# Side-chain changes in a minibinder against an iron complex transport protein

The binder covered a surface made mostly of loops on its target, a bacterial iron complex transport system substrate-binding protein. Two helices of the 76-residue minibinder lay across this mixture of aromatic and polar side chains. Every structure and binding effect described here was computed, not measured.

Target sequence: MKIEKYAFGRMTVSGSTFTSDVVIFPERIRSPWWREEGHLLQLKDIEDILEYRPEALVIGTGYYGQMRVDPEVIEKLRDLNIDYYIQDSRKGMDIYNSLDTERKVGAFHLTC

Starting binder sequence: DEDEELIKEFEDFLSDFYEAQVEYYEKNGANLDYALDELKFMYKVFVKHFKASPKVAKELKKYYKKYKKKFKKKMQ

The predicted pose of the binder on its target:
Amino acid sequence: MKIEKYAFGRMTVSGSTFTSDVVIFPERIRSPWWREEGHLLQLKDIEDILEYRPEALVIGTGYYGQMRVDPEVIEKLRDLNIDYYIQDSRKGMDIYNSLDTERKVGAFHLTC
Amino acid sequence: DEDEELIKEFEDFLSDFYEAQVEYYEKNGANLDYALDELKFMYKVFVKHFKASPKVAKELKKYYKKYKKKFKKKMQ
């Protein structure tokens, strides 16, 4: 999976364009990715990611980086020894594309 | 002018977001609560995070209200 383009509210991944938040797995893309609190990422919002057990997780916090990440999410990722990157979604795209592991997941908030 | 640029960027983002959500709705069904929550959050970000002046905030509110009505009409 490669992120080809990102603009406010739109992301093109491997030839498909998404207009709602996305979770990019190696073999599939989940969209829409809605959270219980739209701008706070909580453990319940990433249960499928944690079940997959990626080597690396990129969290795109929005075009202006306005989605917060609950400290419990960070603690869980550390406990599971998952490499994680939390950036605004523009920088998150660059990190995701640069990661050399096939077992990477990207969770992107596409608006603010 | 920074104020004019902020207002234009807000309007452009609102237009793009509206079109994206309408496209999604036509394929999958509406999520009006999500659209309204995102719209409100965008407005708050542009007013508070970018420190909009009272005059600019008034203009942003006009666009916010316009799109709130558009979403409600389209997705009710």

Initially, the first helix ran from Glu9, beside target Tyr64, to Tyr24, against target Pro32 and Trp34. The second supplied hydrogen bonds from Glu38 and a hydrophobic face comprising Phe41, Met42, Val45, Phe46 and Phe50. Each variant was made from, and compared with, the working design, meaning the best so far. Residues belong to the binder unless marked as the target's.

## Phe13 to Tyr, Tyr34 to Trp

Tyrosine in place of Phe13, with tryptophan in place of Tyr34, was expected to weaken the complex. Phe13 had rested against target Phe8 and Tyr64, and Tyr34 against target Trp34. The variant could not be placed reliably, perhaps because the larger rings fitted poorly, and was dropped.

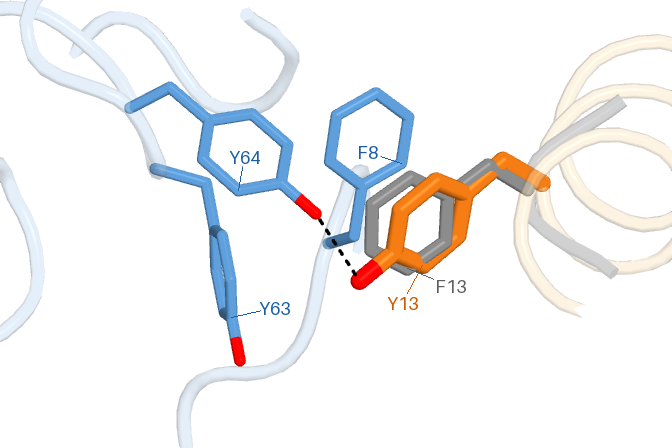
Tyrosine (orange) in place of Phe13 (gray), with target Phe8, Tyr63 and Tyr64 (blue). Here and below, any dashes link polar atoms that lie close in one sampled model; the text follows the consensus of the predictions, so the two can differ.

## Phe13 to Asn, Glu38 to Asp

In this binder, asparagine in place of Phe13 and aspartate in place of Glu38 boosted predicted binding. Asn13 still touched target Phe8 and replaced packing against target Tyr64 with a hydrogen bond. The shorter Asp38 kept the hydrogen bonds to target His39 and Thr111 and also packed against the latter, while the Ala20 backbone gained a bond to target Thr19. Smaller side chains may have let the helices settle closer. Both changes were kept.

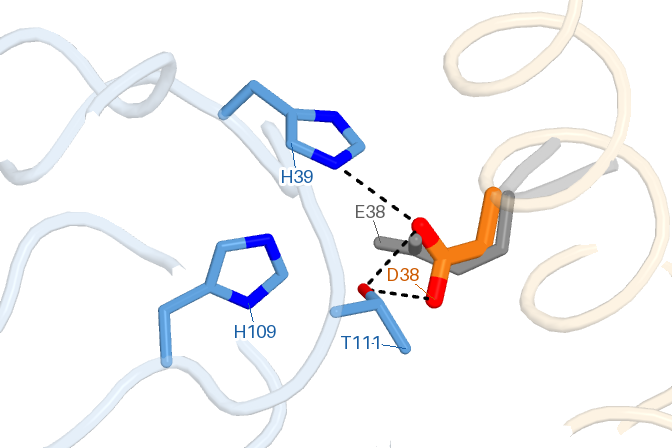
Aspartate in place of Glu38, with target His39, His109 and Thr111.

## Gln21 to Glu, Phe50 to Leu

With glutamate in place of Gln21 and leucine in place of Phe50, the binder was predicted to bind far less tightly. Gln21 had hydrogen-bonded to the backbone of target Thr19, and Phe50 had met target Tyr64. No dependable arrangement emerged, possibly because glutamate lacks the amide's hydrogen-bond donor and leucine lacks a ring.

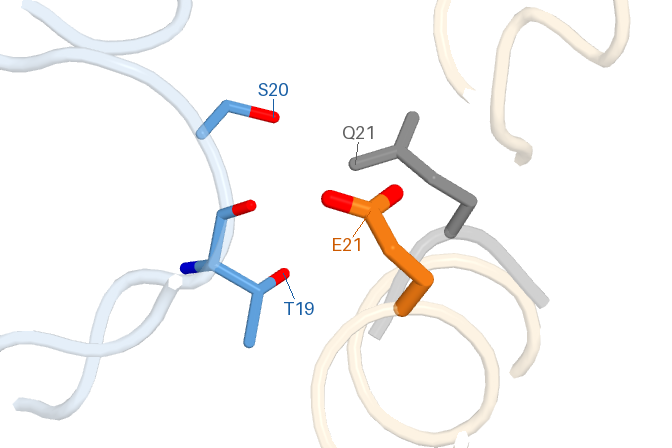
Glutamate in place of Gln21, with target Thr19 and Ser20.

## Ala20 to Gly, Phe46 to Tyr

Glycine in place of Ala20, with tyrosine in place of Phe46, was expected to weaken the complex greatly. Gly20 kept its backbone bond to target Thr19 but lost the methyl group's packing. Tyr46 added a hydrogen bond to target Tyr64, yet Glu23 lost its salt bridge to target Arg10 and His49 its packing against target Gln66. The new bond apparently could not offset these losses.

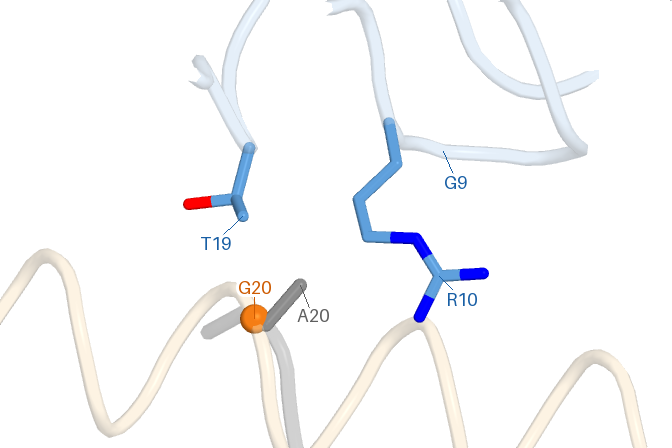
Glycine in place of Ala20, with target Gly9, Arg10 and Thr19.

## Glu23 to His, Phe46 to Leu

Histidine in place of Glu23 and leucine in place of Phe46 sharply reduced predicted binding. The binder's position became uncertain, plausibly because target Arg10 lost its acidic partner and target Tyr64 an aromatic neighbor.

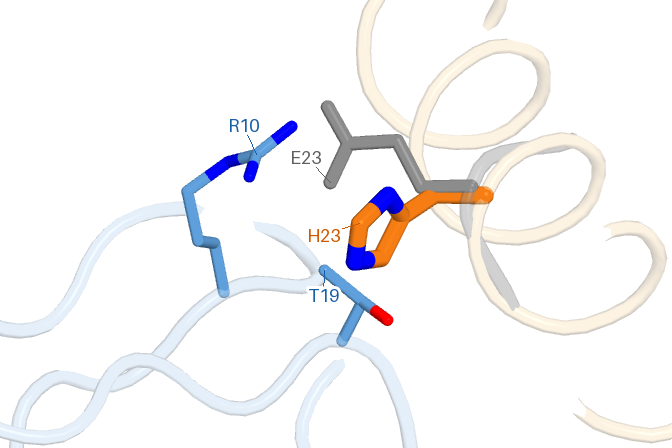
Histidine in place of Glu23, overlaid on the earlier design's pose, with target Arg10 and Thr19.

## Asp16 to Asn, Phe50 to Ile

Given asparagine in place of Asp16 and isoleucine in place of Phe50, the binder was predicted to hold far less tightly. No clear binding mode remained. Asp16 had only grazed target Phe8, so suspicion fell on removing the Phe50 ring from target Tyr64, though neither change was tested alone.

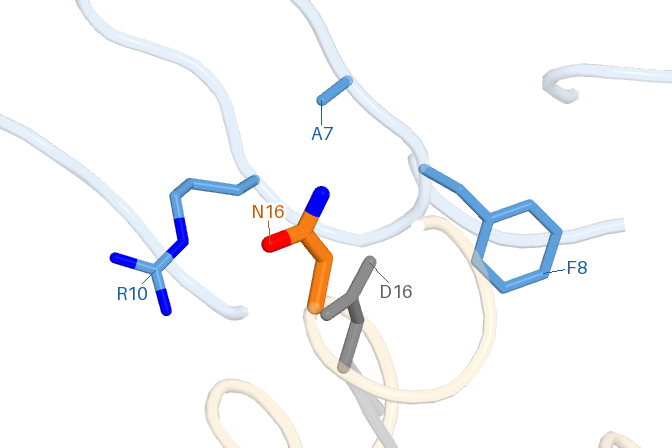
Asparagine in place of Asp16, with target Ala7, Phe8 and Arg10.

## Glu9 to Thr, Tyr24 to Ser

Threonine in place of Glu9, with serine in place of Tyr24, was expected to strengthen the complex. Thr9 gave up a hydrogen bond and most contact with target Tyr64, against which Asn13 now packed. Ser24 left target Pro32 and Trp34 and only brushed target Thr19 and Ser20. The contacts, mostly losses, did not explain the gain. Both changes entered the working design.

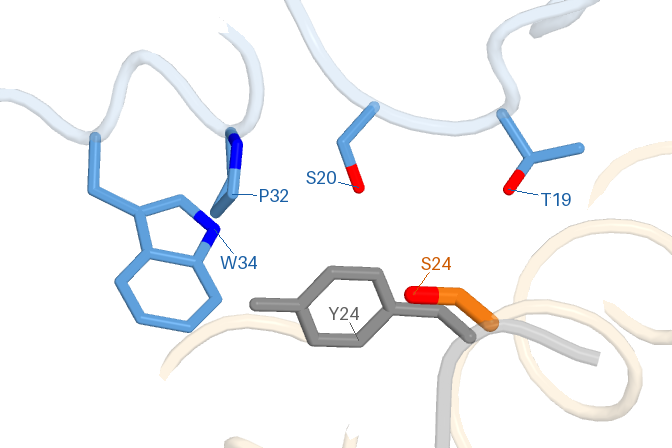
Serine in place of Tyr24, with target Thr19, Ser20, Pro32 and Trp34.

## Phe17 to Gln, Asp38 to Trp

In this binder, glutamine in place of Phe17 and tryptophan in place of Asp38 greatly reduced computed binding. Both old residues had contacted target Thr111, with Asp38 hydrogen-bonding to it and to target His39. The variant had no trustworthy placement, and a bulky indole probably suited that polar site poorly.

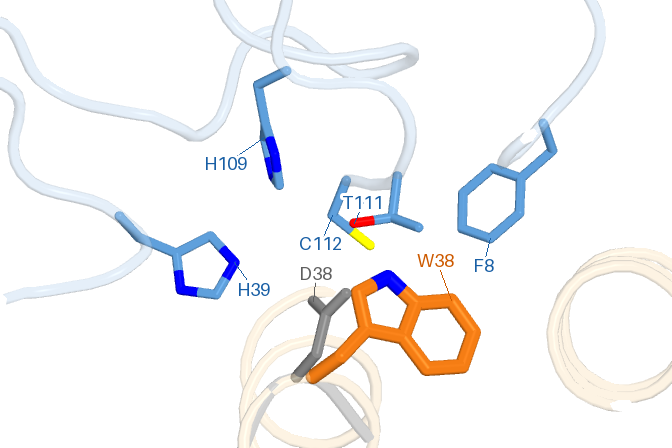
Tryptophan in place of Asp38, overlaid on the earlier design's pose, with target Phe8, His39, His109, Thr111 and Cys112.

## Glu11 to Lys, Asn28 to Tyr

With lysine in place of Glu11 and tyrosine in place of Asn28, the binder was predicted to bind more tightly. Neither old residue had touched the target consistently, nor did Lys11. Tyr28, however, lay against target Pro32, a commonly favorable pairing of rings. Ser24 gained hydrogen bonds to target Thr19 and Glu23 packed there, although Asp38 stopped packing against target Thr111. The first helix seemed better anchored, and both changes were carried forward.

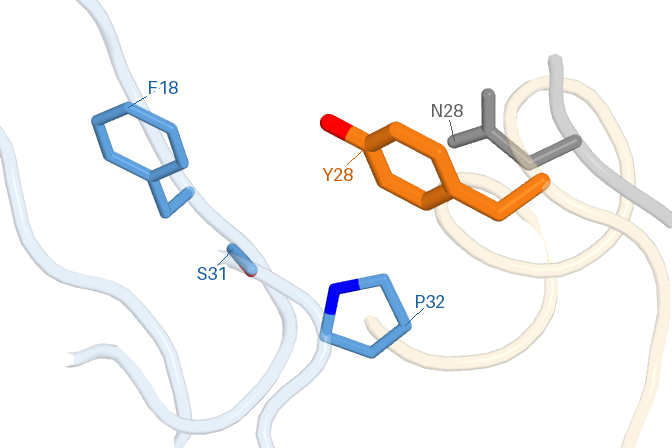
Tyrosine in place of Asn28, with target Phe18, Ser31 and Pro32.

## Ala20 to Val, Phe41 to Gly

Valine in place of Ala20, with glycine in place of Phe41, was expected to weaken the complex severely. Its geometry was left in doubt. Valine may have crowded target Thr19, where alanine had fitted, while glycine removed the ring covering target His39, Gln66 and Cys112.

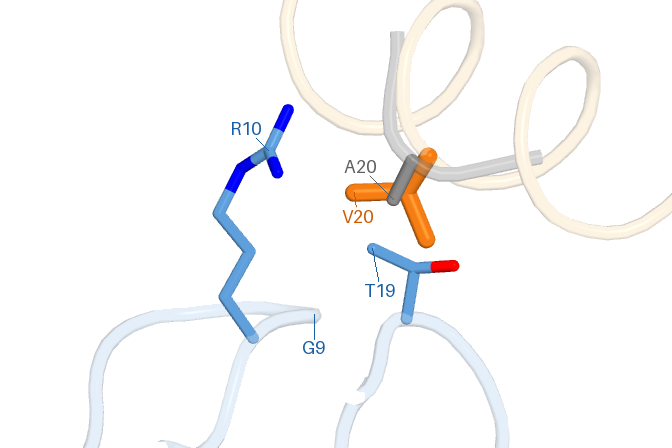
Valine in place of Ala20, with target Gly9, Arg10 and Thr19.

## Glu23 to Gln, Met42 to Phe

Glutamine in place of Glu23 and phenylalanine in place of Met42 cut predicted binding steeply. Neutral Gln23 still touched target Thr19 but lost the salt bridge to target Arg10. Phe42 kept methionine's partners, target Phe8 and Cys112. Phe17 gained contact with target Phe8, but Gln21 lost its bond to target Thr19 and Tyr34 its packing against target Arg35. The missing charge, the rigid ring or both could have been responsible.

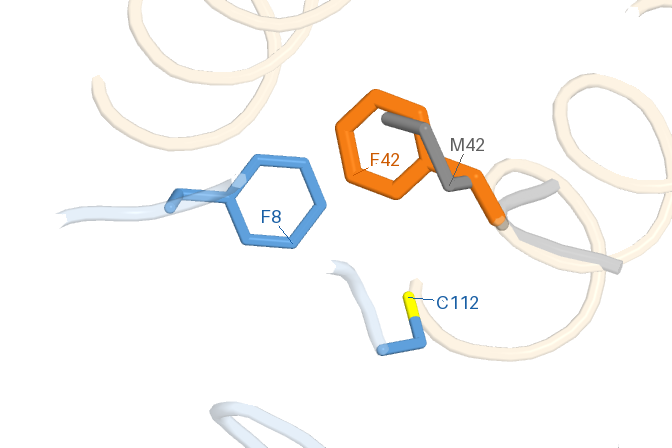
Phenylalanine in place of Met42, with target Phe8 and Cys112.

## Thr9 to Leu, Val45 to His

After receiving leucine in place of Thr9 and histidine in place of Val45, the binder was predicted to bind far less tightly. It found no convincing position. Thr9 had scarcely reached target Tyr64, whereas Val45 had sat against target Gln66 and Cys112, where a larger, polar ring may not have fitted.

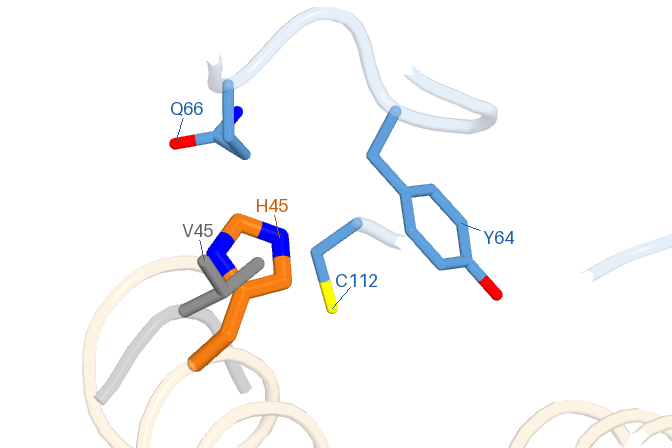
Histidine in place of Val45, with target Tyr64, Gln66 and Cys112.

## Tyr28 to Asn, Phe41 to Ile

Asparagine in place of Tyr28, with isoleucine in place of Phe41, was expected to weaken the complex greatly. The rings facing target Pro32 and target His39, Gln66 and Cys112 were gone, and placement became unreliable. Earlier designs had docked with Asn28, making the branched Ile41 the likelier cause.

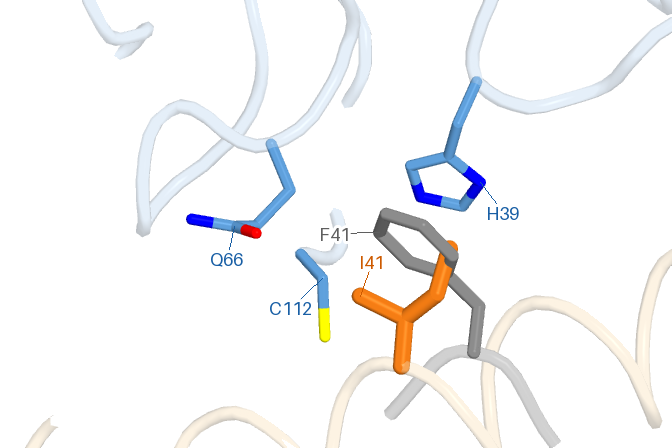
Isoleucine in place of Phe41, with target His39, Gln66 and Cys112.

## Phe41 to Tyr, His49 to Ser

In this binder, tyrosine in place of Phe41 and serine in place of His49 strongly reduced modelled binding. Tyr41 kept the ring's contacts and added a hydrogen bond to the backbone of target Gln66. Ser49 still bonded to that glutamine but no longer packed against it, and Tyr34 lost packing against target Arg35. Close packing may have mattered more than an extra bond.

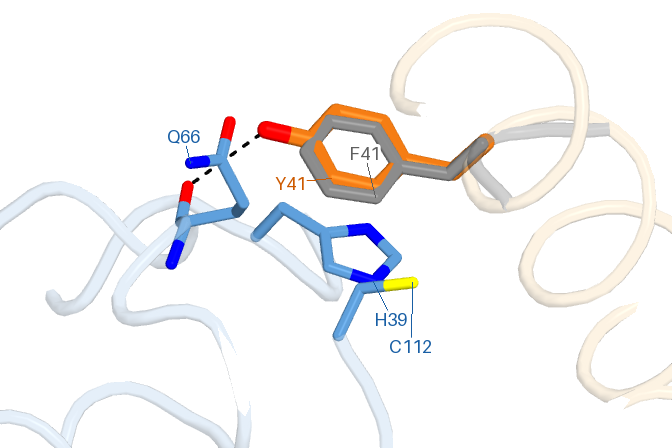
Tyrosine in place of Phe41, with target His39, Gln66 and Cys112.

## Ala20 to Asn, Tyr34 to Trp

With asparagine in place of Ala20 and tryptophan in place of Tyr34, the binder was predicted to hold much less tightly. Asn20 gained hydrogen bonds to target Gly9 and Arg10, but Gln21, Glu23 and Ser24 each lost a contact with target Thr19, suggesting a displaced helix. The new tryptophan still met target Trp34 and Gly38 but lost tyrosine's packing and backbone hydrogen bond at target Arg35.

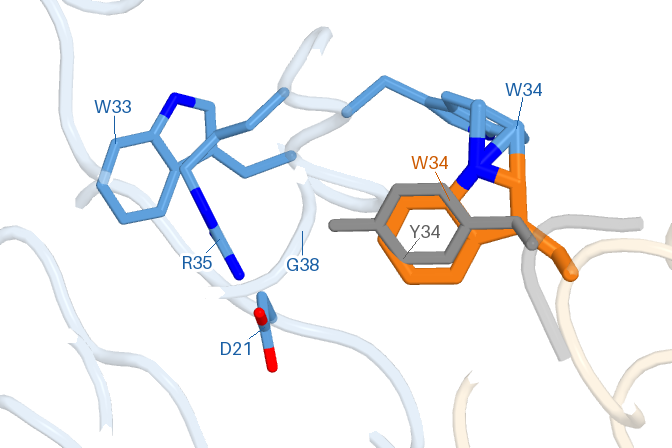
Tryptophan in place of binder Tyr34, with target Trp33, Trp34, Arg35 and Gly38.

## Ala35 to Val

Valine in place of Ala35 was expected to strengthen the complex. Neither residue at this second-helix position made lasting contact with the target, so the contacts offered no explanation, though better packing within the binder was possible. The change was kept.

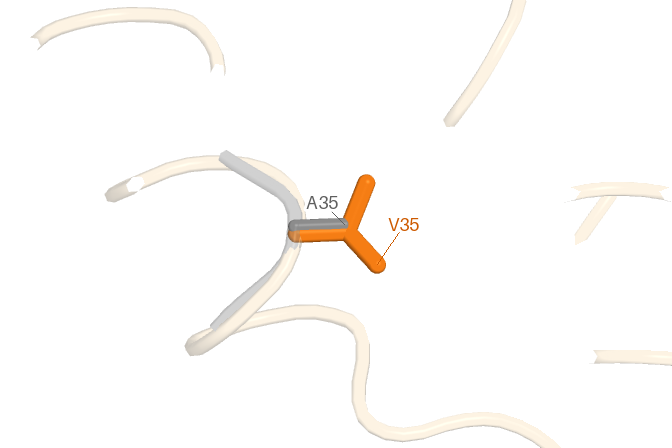
Valine in place of Ala35, with no target residue near enough to draw.

## Phe46 to Tyr

Tyrosine in place of Phe46, on its own, greatly reduced predicted binding. Phe46 had leaned on target Tyr64, and one added hydroxyl left the binder without a reliable position, perhaps through the cost of burying a polar group. This agreed with the earlier variant carrying Tyr46 and Gly20.

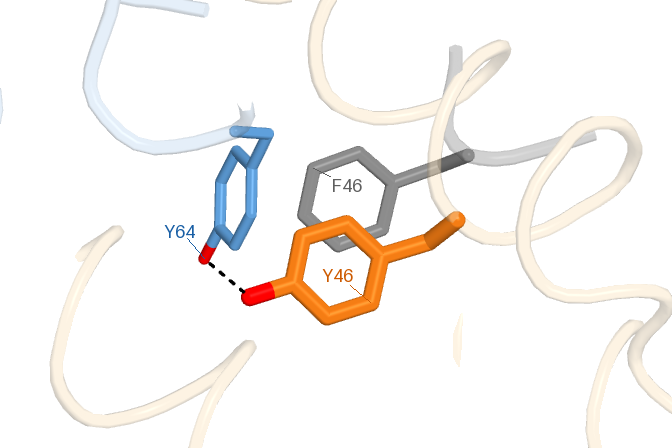
Tyrosine in place of Phe46, with target Tyr64.

## The resulting design

The best design carried Thr9, Lys11, Asn13, Ser24, Tyr28, Val35 and Asp38. It was predicted to bind far better than the starting binder, with a confidently modelled interface.

Final binder sequence: DEDEELIKTFKDNLSDFYEAQVESYEKYGANLDYVLDDLKFMYKVFVKHFKASPKVAKELKKYYKKYKKKFKKKMQ

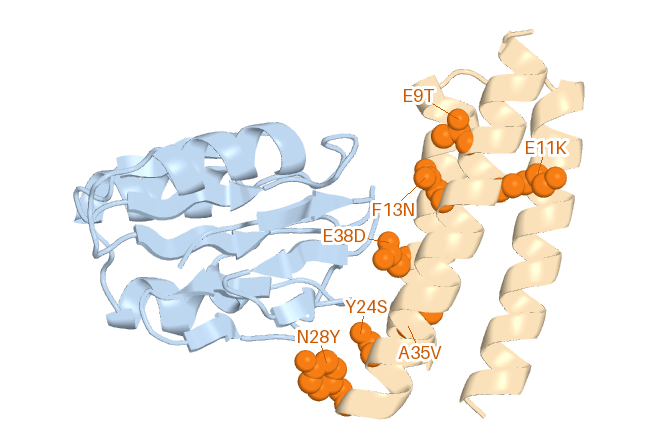
The final complex, with the target pale blue, the binder pale orange and side chains that differ from the start as orange spheres.

## What this target wants from a binder

On the first helix, the predictions favored a small polar Asn13 between target Phe8 and Tyr64, Phe17 against target Thr111, and an aromatic Tyr28 on target Pro32. Around target Thr19 they favored compact Ala20, hydrogen-bonding Gln21 and Ser24, and acidic Glu23 paired with target Arg10.

On the second helix, they favored Tyr34 against target Trp34 and Arg35, and a short acid at position 38 for target His39 and Thr111. Hydrophobic Phe41, Met42 and Val45 surrounded target Cys112, His49 met target Gln66, and Phe46 and Phe50 covered target Tyr64. Valine was preferred to alanine at position 35.

The predictions argued most directly against tyrosine at position 46. From paired changes only, they also argued against resizing Ala20, neutralizing Glu23, enlarging residues 34, 38 or 45, and replacing Phe41 or Phe50. Extra hydrogen bonds did not by themselves make a design better.